Mutating an antibody against a Pseudoalteromonas carrier domain

The target is a carrier domain-containing protein from Pseudoalteromonas.

Target sequence: MATRESLLDYIQQFLEERGVLLASSSLESYNFVTEGALDSFEILTLTMGIEAHFSVEVSPELLLDEKNAIVGNLVSAVLGKA

Starting antibody Fv, with each chain numbered sequentially: VH: QVQLQQSGADLVRPGASVKLSCTASGFTYSFFFIHWVKQRPEQGLEWIGRIAPNSGVQKYAPKFQDKATLTADTSSNTAYLQLSSLTSEDTAVYYCGRDDADASWGQGTTLTVSS VL: DIVMTQSQKLMSTSVGDRVSITCKASQIIDEPVAWYQQKPGQSPKPLIYLASKRYTGVPDRFTGSGSGTDFTLTINNVQSDDLADYFCLQFKQLPYTFGAGTKLELK

Here is the predicted structure of the unmutated complex.
């Protein structure tokens, strides 16, 4: 079941697997695009992973809004579509 | 639509270094990563690495980690691929490309390494 | 590294045919697979991402399918303009890796 906590944990693990180590207190404000952490292929892999793991729909249009590259905003947008 | 214009063909000697360029035009506000790909007829396409131009953050395929250096100049909208200690194995066509939904590639730069 | 294998190097076809080009991954990928088309003297052009989603402007006669390790690009009603090289790419993990390509030519 998708919750704010479970989505944050998923994204944190995804970032950690790609060499991004963040304190949990810094996660929600992290911008994975402007920090250069994730390219477009990696963003597609992340959104597909969220869809599969949480059985939710994550539209590609959601990432057209650049504020949704901030982890906390992405989580809110995913939960808001429910 | 963003177009990627690559520098022209180059002929260089073994042991030299070369810097290939990739300039974006028609730029609109968005975040793009520039990827570099090497193409040889018998070895196919090989991903070299990518750079985030705004932050300068790079990632490389391990095979190219000691061969290639990626840089970017945001003031000129240009990304660069520098290849060092050139050998005949570096003779190839080099492409730059974006990875977004409209993914576009440059026209390619032919590099010939010959004595 | 994930190896992407295109077992068919060359395929002969006729205009109007249906052709299936395959790509096999050395480990489970699921969906982060793309397909590219390259005509002689041109740079690769994107066709498919996430195994089955078409890039903007790609005709619907191009369809992608597959998951796990086995992926297929299907071209329905082949046109003369479709004669090109076709490459798969995995982008599940770095380094991104391409298949060696399949050349589609006219019988």
């Amino acid at each position: 079941m998708a919750t704010r906590e479970s989505l944050l944990d998923y994204i944190q693990q995804f970032l950690e697997e790609r060499g991004v180590l963040l304190a949990s207190s810094s996660l929600e404000s992290y911008n994975f695009v402007t920090e250069g952490a994730l390219d477009s292929f990696e963003i597609l892999t992340l959104t597909m992973g969220i869809e599969a793991h949480f059985s939710v729909e994550v539209s590609p249009e959601l990432l057209l809004d650049e504020k949704n590259a901030i982890v906390g905003n992405l989580v809110s947008a995913v939960l808001g579509k429910a | 639509q963003v177009q990627l214009q690559q520098s022209g063909a180059d002929l260089v000697r073994p042991g030299a270094s070369v810097k290939l360029s990739c300039t974006a035009s028609g730029f609109t506000y968005s975040f793009f990563f520039i990827h570099w790909v090497k193409q040889r007829p018998e070895q196919g396409l090989e991903w070299i690495g990518r750079i985030a131009p705004n932050s300068g953050v790079q990632k490389y395929a391990p095979k190219f980690q000691d061969k290639a250096t990626l840089t970017a100049d945001t003031s000129s909208n240009t990304a660069y691929l520098q290849l060092s200690s050139l050998t005949s194995e570096d003779t190839a066509v080099y492409y730059c490309g974006r990875d977004d939904a409209d993914a576009s590639w440059g026209q390619g730069t032919t590099l010939t390494v010959s004595s | 590294d994930i190896v992407m294998t295109q077992s068919q190097k060359l395929m002969s076809t006729s205009v109007g045919d249906r052709v299936s080009i395959t790509c096999k991954a050395s480990q489970i990928i699921d969906e982060p697979v793309a397909w590219y088309q390259q005509k002689p003297g041109q740079s690769p052009k994107p066709l498919i991402y996430l195994a089955s989603k078409r890039y903007t402007g790609v005709p619907d006669r191009f369809t992608g399918s597959g998951s796990g390790t086995d992926f297929t690009l299907t071209i329905n009603n082949v046109q003369s303009d479709d004669l090109a090289d076709y490459f798969c790419l995995q982008f599940k993990q770095l380094p991104y890796t391409f298949g060696a390509g399949t050349k589609l030519e006219l019988k």

Every structure and binding effect described here is a model's prediction, and none is an experimental finding.

What does heavy A101L + light P32V do to the starting design? Heavy A101 has no steady contact, while light P32 rests against the target's T45 and M48. The mutant is predicted to be neutral, so the starting design stays. Heavy L101 reaches target P60 and L64, and light V32 covers the same residues as the proline, but the added hydrophobic contact brings no evident gain.

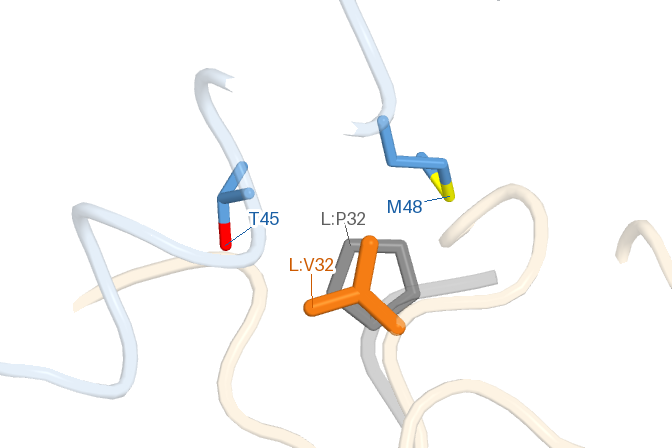
Light P32V beside target T45 and M48, with the old side chain gray, the new one orange and target residues blue. Only one of the repeated predictions is pictured each time, with dashes for its possible hydrogen bonds; the discussion ignores those that don't recur across predictions.

How about heavy S55A + light L94R? Heavy S55 grazes target T34, E35 and G36, and light L94 only brushes target E42. This pair ranks better and becomes the best design so far. The alanine sits much as the serine did, while light R94 forms a salt bridge with E42, leans on target R18 and hydrogen bonds to its backbone. Putting a positive charge beside a glutamate is the likelier source of the gain, though neither mutation is tested alone.

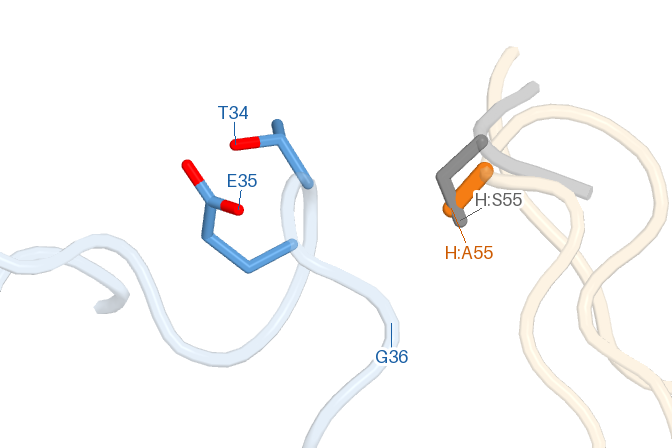
Heavy S55A near target T34, E35 and G36.

What happens with light R94L + Y96D? Light R94 holds those contacts with target R18 and E42, and light Y96 hydrogen bonds to target D39 while lying against D39 and F41. The mutant scores far below the best design so far and is dropped. It cannot be placed on the target with confidence. Plausibly, it gives up a salt bridge and an aromatic contact while pointing a carboxylate at the already negative D39.

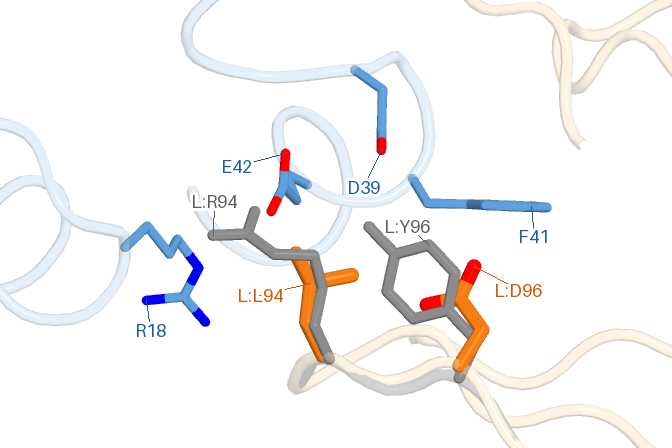
Light R94L + Y96D laid onto the earlier design's pose, with target R18, D39, F41 and E42.

Where does heavy F31D + A101L lead? Heavy F31 lies against target V33 and T34, and heavy A101 is still without a steady partner. The combination is computed to be favorable, and both mutations are carried forward. The contacts do not explain why: heavy D31 sits near the like charge of target E66, heavy L101 just skims target L64, and heavy D99 loses its contact with target F41.

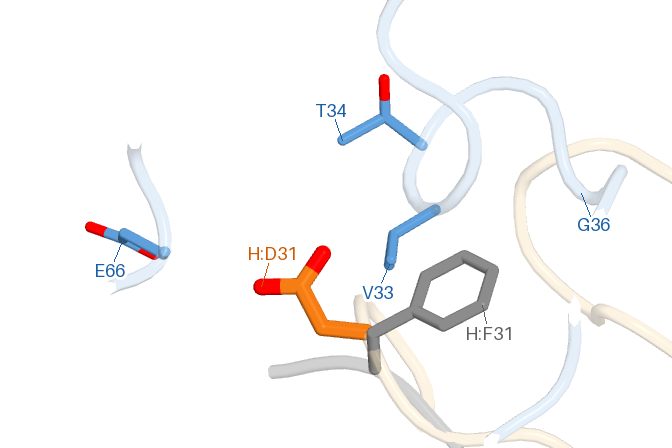
Heavy F31D with target V33, T34, G36 and E66.

What comes of heavy D100H + light L50W? Heavy D100 is at the fringe of target S40, and light L50 nestles against target L44 and M48. This mutant is expected to be a much weaker binder and is set aside. Heavy H100 presses on S40, and light W50 meets T45 and M48 instead of L44. Light K53 picks up M48, but light E31, light P32 and heavy V57 all lose contacts. The bulkier rings may be nudging the whole antibody out of register.

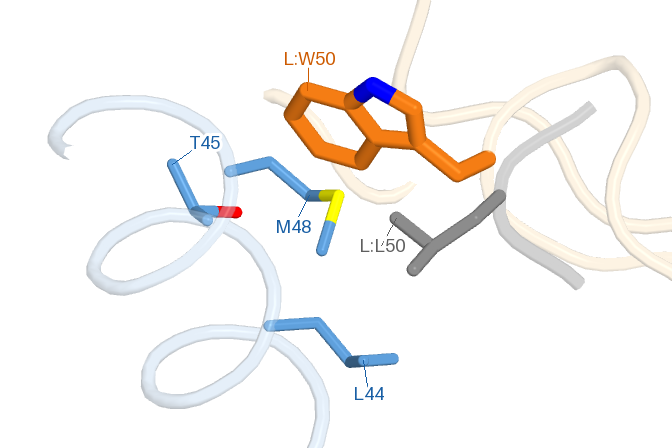
Light L50W with target L44, T45 and M48.

Does light P32V + K92S change anything? Light P32 now touches target T45, and light K92 is only marginally in reach of target R18 and T45. The mutant ranks about level with the best design so far, which stays. Light V32 contacts both T45 and M48, the backbone of light S92 hydrogen bonds to R18, and heavy R50 gains a hydrogen bond to the backbone of target G36. These additions apparently count for little.

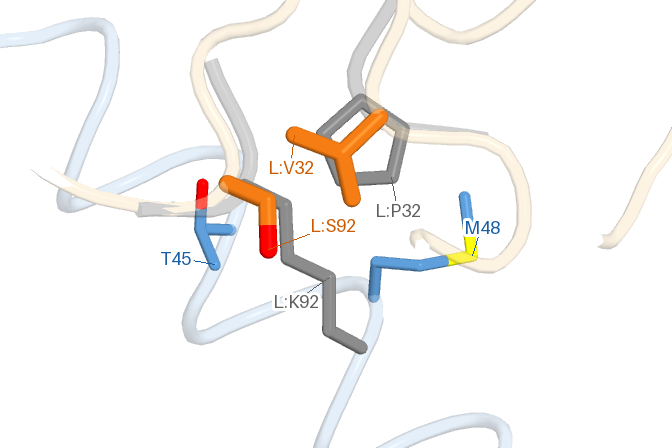
Light P32V + K92S, with target T45 and M48.

How does heavy D99H + heavy L101F + light R94S fare? Heavy D99 hydrogen bonds to both the side chain and the backbone of target S40, despite being close to the negative D39. Heavy L101 skims target L64, and light R94 pairs with target E42. The mutations are predicted to be strongly deleterious and are not kept. No reliable binding pose emerges. Losing the S40 hydrogen bonds and the E42 salt bridge together is a reasonable explanation, and the larger rings may also crowd the site.

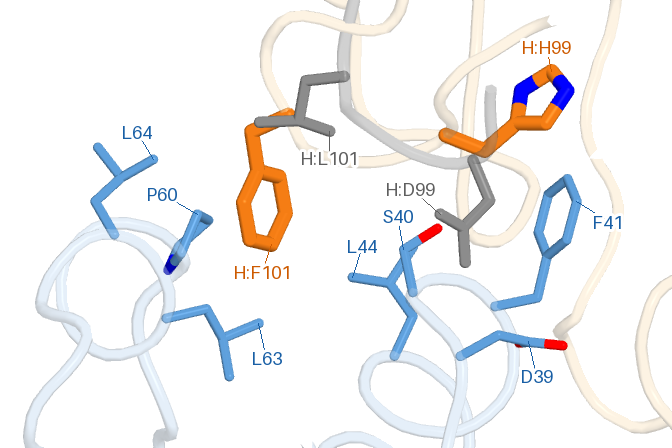
Heavy D99H + L101F with target D39, S40, F41, L44, P60, L63 and L64.

What is the effect of heavy D31E + H35N? Heavy D31 is near target E66, and heavy H35 sits against target D39 and F41. The mutant ranks much worse and is discarded. Heavy E31 reaches target V33 but remains near E66, while heavy N35 makes no steady contact. At target G36, heavy R50 gains a backbone hydrogen bond and heavy V57 loses touch. The smaller asparagine probably leaves a gap beside D39 and F41, although the glutamate could share the blame.

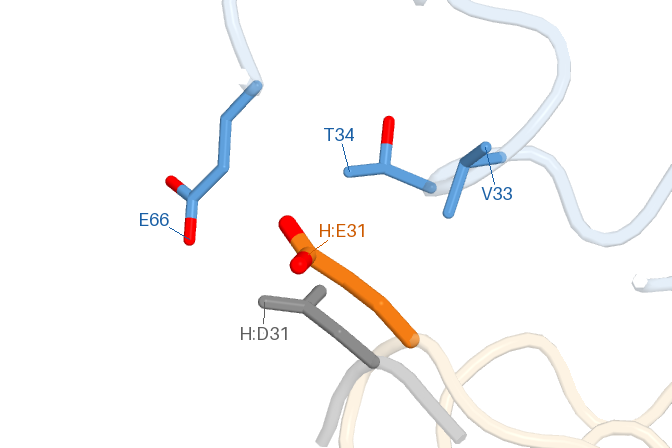
Heavy D31E with target V33, T34 and E66.

And heavy F33L + heavy R50K + light Y49K? Heavy F33 covers target G36, L38 and D39. Heavy R50 forms salt bridges with target D39 and E42 and hydrogen bonds to the backbone of A37, while light Y49, a framework residue, rests on target L44. The set is computed to be highly unfavorable, so it goes no further. Its position on the target is too uncertain to read contacts from. Lysine keeps the charge of arginine but lacks the broad guanidinium group that can serve several partners at once. That may matter, as may the loss of two aromatic rings.

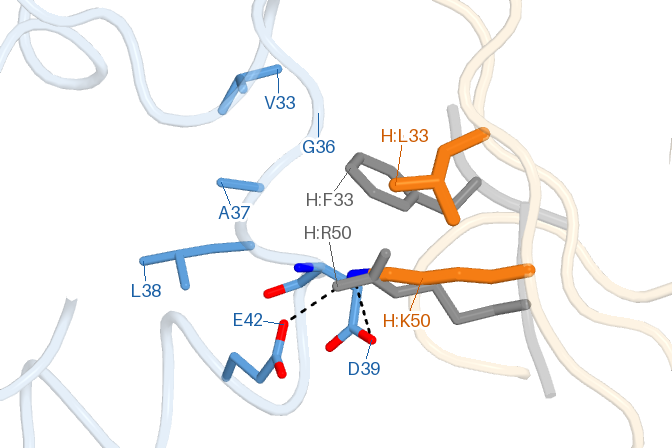
Heavy R50K + F33L with target V33, G36, A37, L38, D39 and E42.

What does light L89I + R94G bring? Light L89 touches target F41, and light R94 makes its salt bridge with target E42. This mutant scores below the best design so far, which is retained. Neither new residue holds a steady contact. Heavy K59 takes up a salt bridge with E42, but heavy R50 no longer lies snugly against target D39. Glycine cannot replace the arginine's charge, and isoleucine, which branches closer to the backbone than leucine, seems not to reach F41.

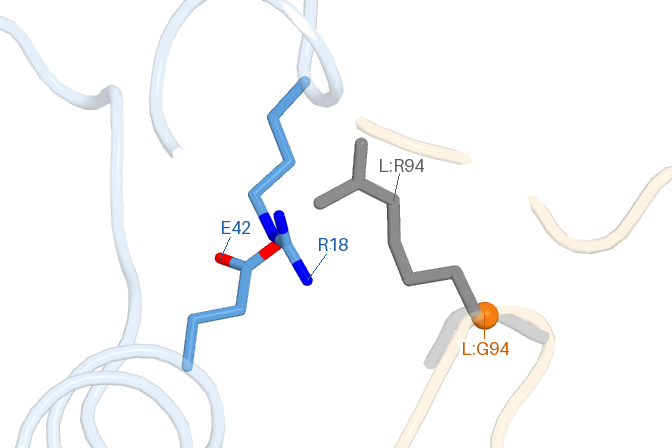
Light R94G with target R18 and E42.

What about heavy D100G + light E31K + light P32V? Heavy D100 grazes target S40, light E31 contacts target M48, and light P32 contacts target T45. The mutant is expected to be a stronger binder and takes over as the best design so far. Heavy G100 still only grazes S40, light K31 has no steady partner, and light V32 lies against M48. The backbone of heavy D99 also loses a hydrogen bond to S40. These contacts offer no clear reason for the gain. One possibility is that shedding two negative charges and adding a positive one suits an acidic target.

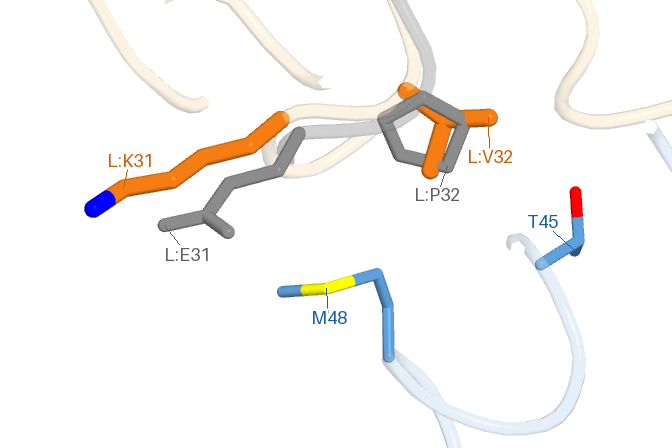
Light P32V + E31K with target T45 and M48.

How does heavy R50F + heavy G100K + light Y96N compare? Heavy R50 engages target A37, D39 and E42, heavy G100 is at the edge of target S40, and light Y96 meets target D39 and F41. The mutant ranks far worse and is left behind. Heavy F50 makes only glancing contacts, heavy K100 adds nothing at S40, and light N96 has no steady partner. Heavy H35 gains a hydrogen bond to D39 but lets go of F41, and small gains by light V32 and K92 do not compensate. The likely cost is that D39 and E42 lose their shared arginine while F41 loses aromatic cover.

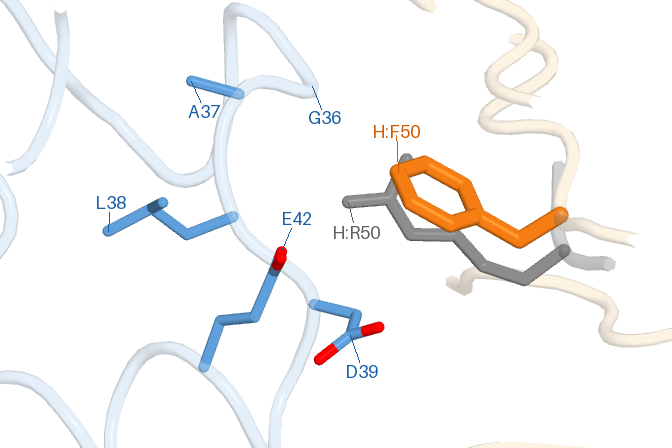
Heavy R50F with target G36, A37, L38, D39 and E42.

Does heavy S30T + light K92S make a difference? Heavy S30 has no steady contact, and light K92 brushes target R18 and T45. The pair is predicted to be neutral and is not adopted. Heavy T30 just reaches target E66, heavy D31 is no longer close to that glutamate, and light S92 remains as peripheral as the lysine. Easing the like-charge pairing brings no visible reward here.

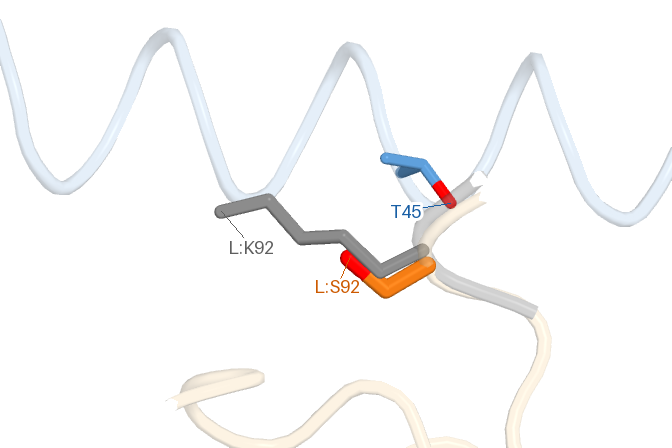
Light K92S near target T45.

What if the mutations are heavy F32Y + heavy P53M + light K92S? Neither heavy F32 nor heavy P53 touches the target steadily, and light K92 has only its faint contacts with target R18 and T45. The mutant scores about the same, leaving the best design so far in place. The new heavy residues also stay clear of the target and light S92 stays marginal, which probably explains the indifference. Heavy D31 trades its proximity to target E66 for contact with T34.

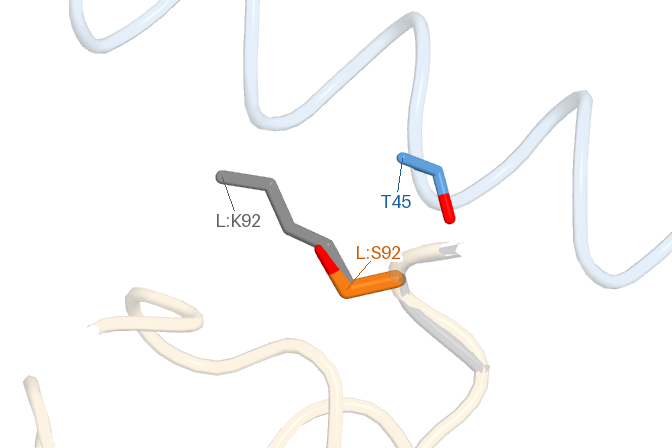
Light K92S beside target T45.

How about light Y55H + K92S? Light Y55 lacks a steady contact, and light K92 again sits at the rim, by target R18 and T45. The ranking is essentially unchanged, and neither mutation is kept. Light H55 finds no partner, light S92 keeps the same faint contacts, and heavy D31 moves away from target E66. Both mutated positions appear too peripheral for these swaps to matter.

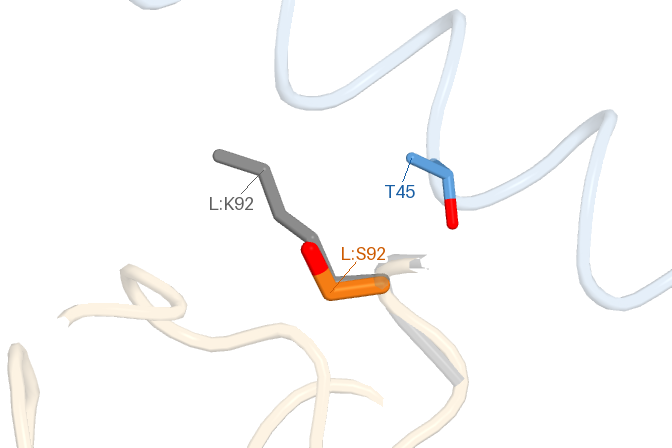
Target T45 and the light K92S mutation.

What follows from heavy Y29S + light K92S? Heavy Y29 makes no steady contact, while light K92 skims target R18 and T45. The effect is computed to be neutral, so the best design so far stands. Heavy S29 comes just within reach of target E66, heavy D31 gains contact with target T34, and light S92 skims the same residues as before. Since every mutant containing K92S comes out level, that lysine looks dispensable.

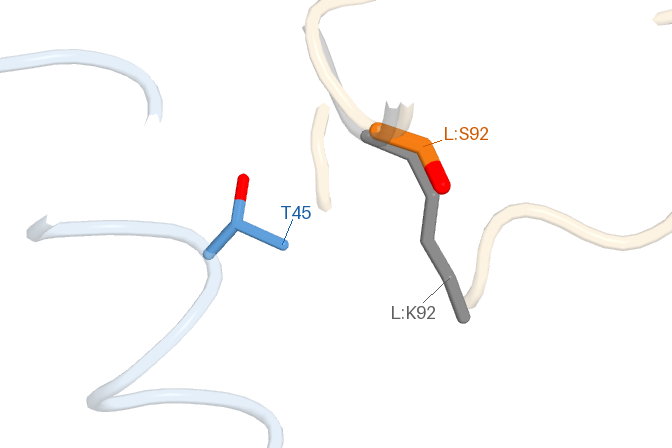
Light K92S, with target T45 alongside.

Where does heavy D31I + light K53D + light F91Y land? Heavy D31 neighbors target E66, and light K53 rests on target P60. Light F91 lies against target F41 and L44, with its backbone hydrogen bonded to T45. The mutant is expected to be a far weaker binder and is not taken up. Heavy I31 and light D53 have no steady contacts, while light Y91 keeps those of the phenylalanine, so the contacts account for little of the drop. An extra hydroxyl in a hydrophobic spot could be costly, as could reversing a positive charge near an acidic target.

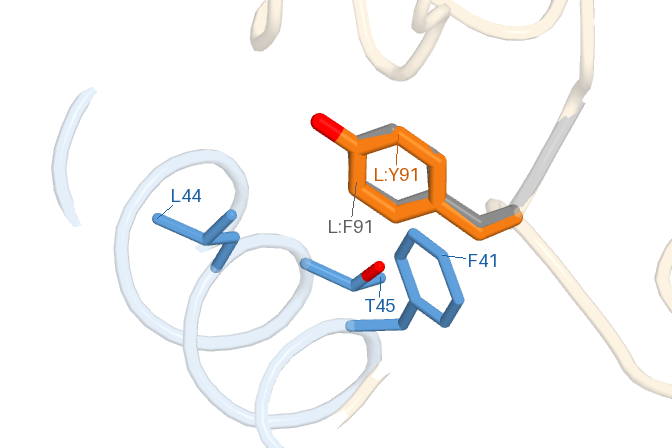
Light F91Y with target F41, L44 and T45.

What does heavy F33L + light L89N do? Heavy F33 spans target G36, L38 and D39, and light L89 contacts target F41. The pair is predicted to be deleterious and is dropped. Heavy L33 keeps only D39, light N89 has no steady contact, and heavy V57 slips off G36. Leucine seems too small to cover the loop as the flat ring does, and a polar asparagine is probably a poor neighbor for F41.

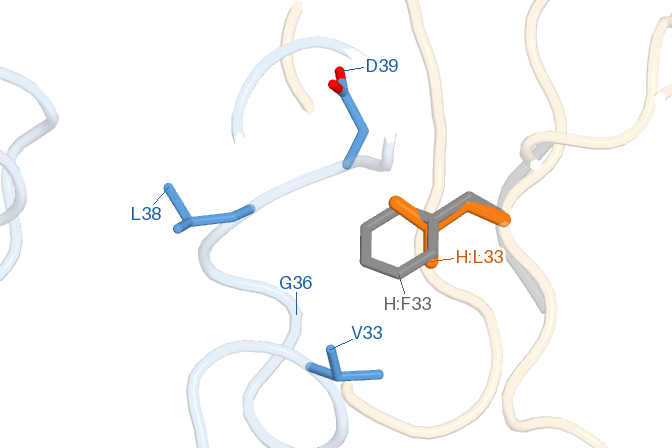
Heavy F33L with target V33, G36, L38 and D39.

The best design overall carries heavy F31D + S55A + D100G + A101L and light E31K + P32V + L94R. It ranks far better than the starting design, and its interface is predicted with confidence.

Its sequence is: VH: QVQLQQSGADLVRPGASVKLSCTASGFTYSDFFIHWVKQRPEQGLEWIGRIAPNAGVQKYAPKFQDKATLTADTSSNTAYLQLSSLTSEDTAVYYCGRDGLDASWGQGTTLTVSS VL: DIVMTQSQKLMSTSVGDRVSITCKASQIIDKVVAWYQQKPGQSPKPLIYLASKRYTGVPDRFTGSGSGTDFTLTINNVQSDDLADYFCLQFKQRPYTFGAGTKLELK

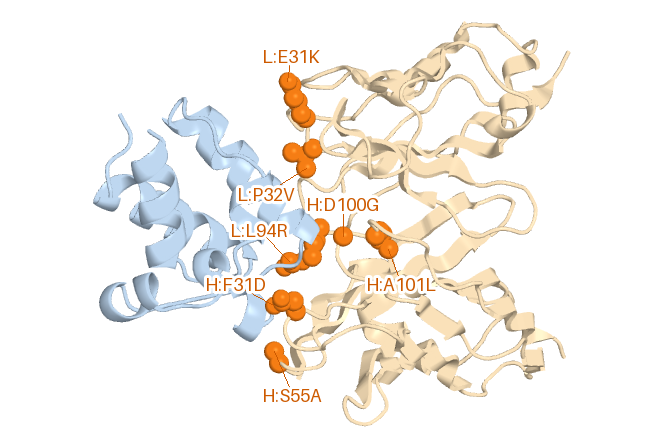
The final complex, with the target pale blue, the antibody pale orange and the side chains that differ from the start as orange spheres.

The predictions favor a binder built around the target's stretch from G36 to E42, bearing in mind that every mutation was tested in combination. The acidic D39 and E42 call for arginines, with heavy R50 bridging both and light R94 joining it at E42. S40 is matched by the hydrogen-bonding carboxylate of heavy D99, and the G36 to D39 loop by the aromatic ring of heavy F33. Target F41 is best surrounded by heavy H35 and light L89, F91 and Y96, whose tyrosine also hydrogen bonds to D39. Further along, L44 and M48 suit hydrophobic side chains such as light Y49, L50 and V32.

The predictions argue against replacing those arginines, shrinking the rings around D39 and F41, or introducing an acid at light 96. Mutants with a tryptophan at light 50 or a tyrosine at light 91 also fare poorly. There is more freedom at peripheral positions such as heavy 29, 30, 32 and 53 and light 55 and 92, where the substitutions tried leave predicted binding about the same.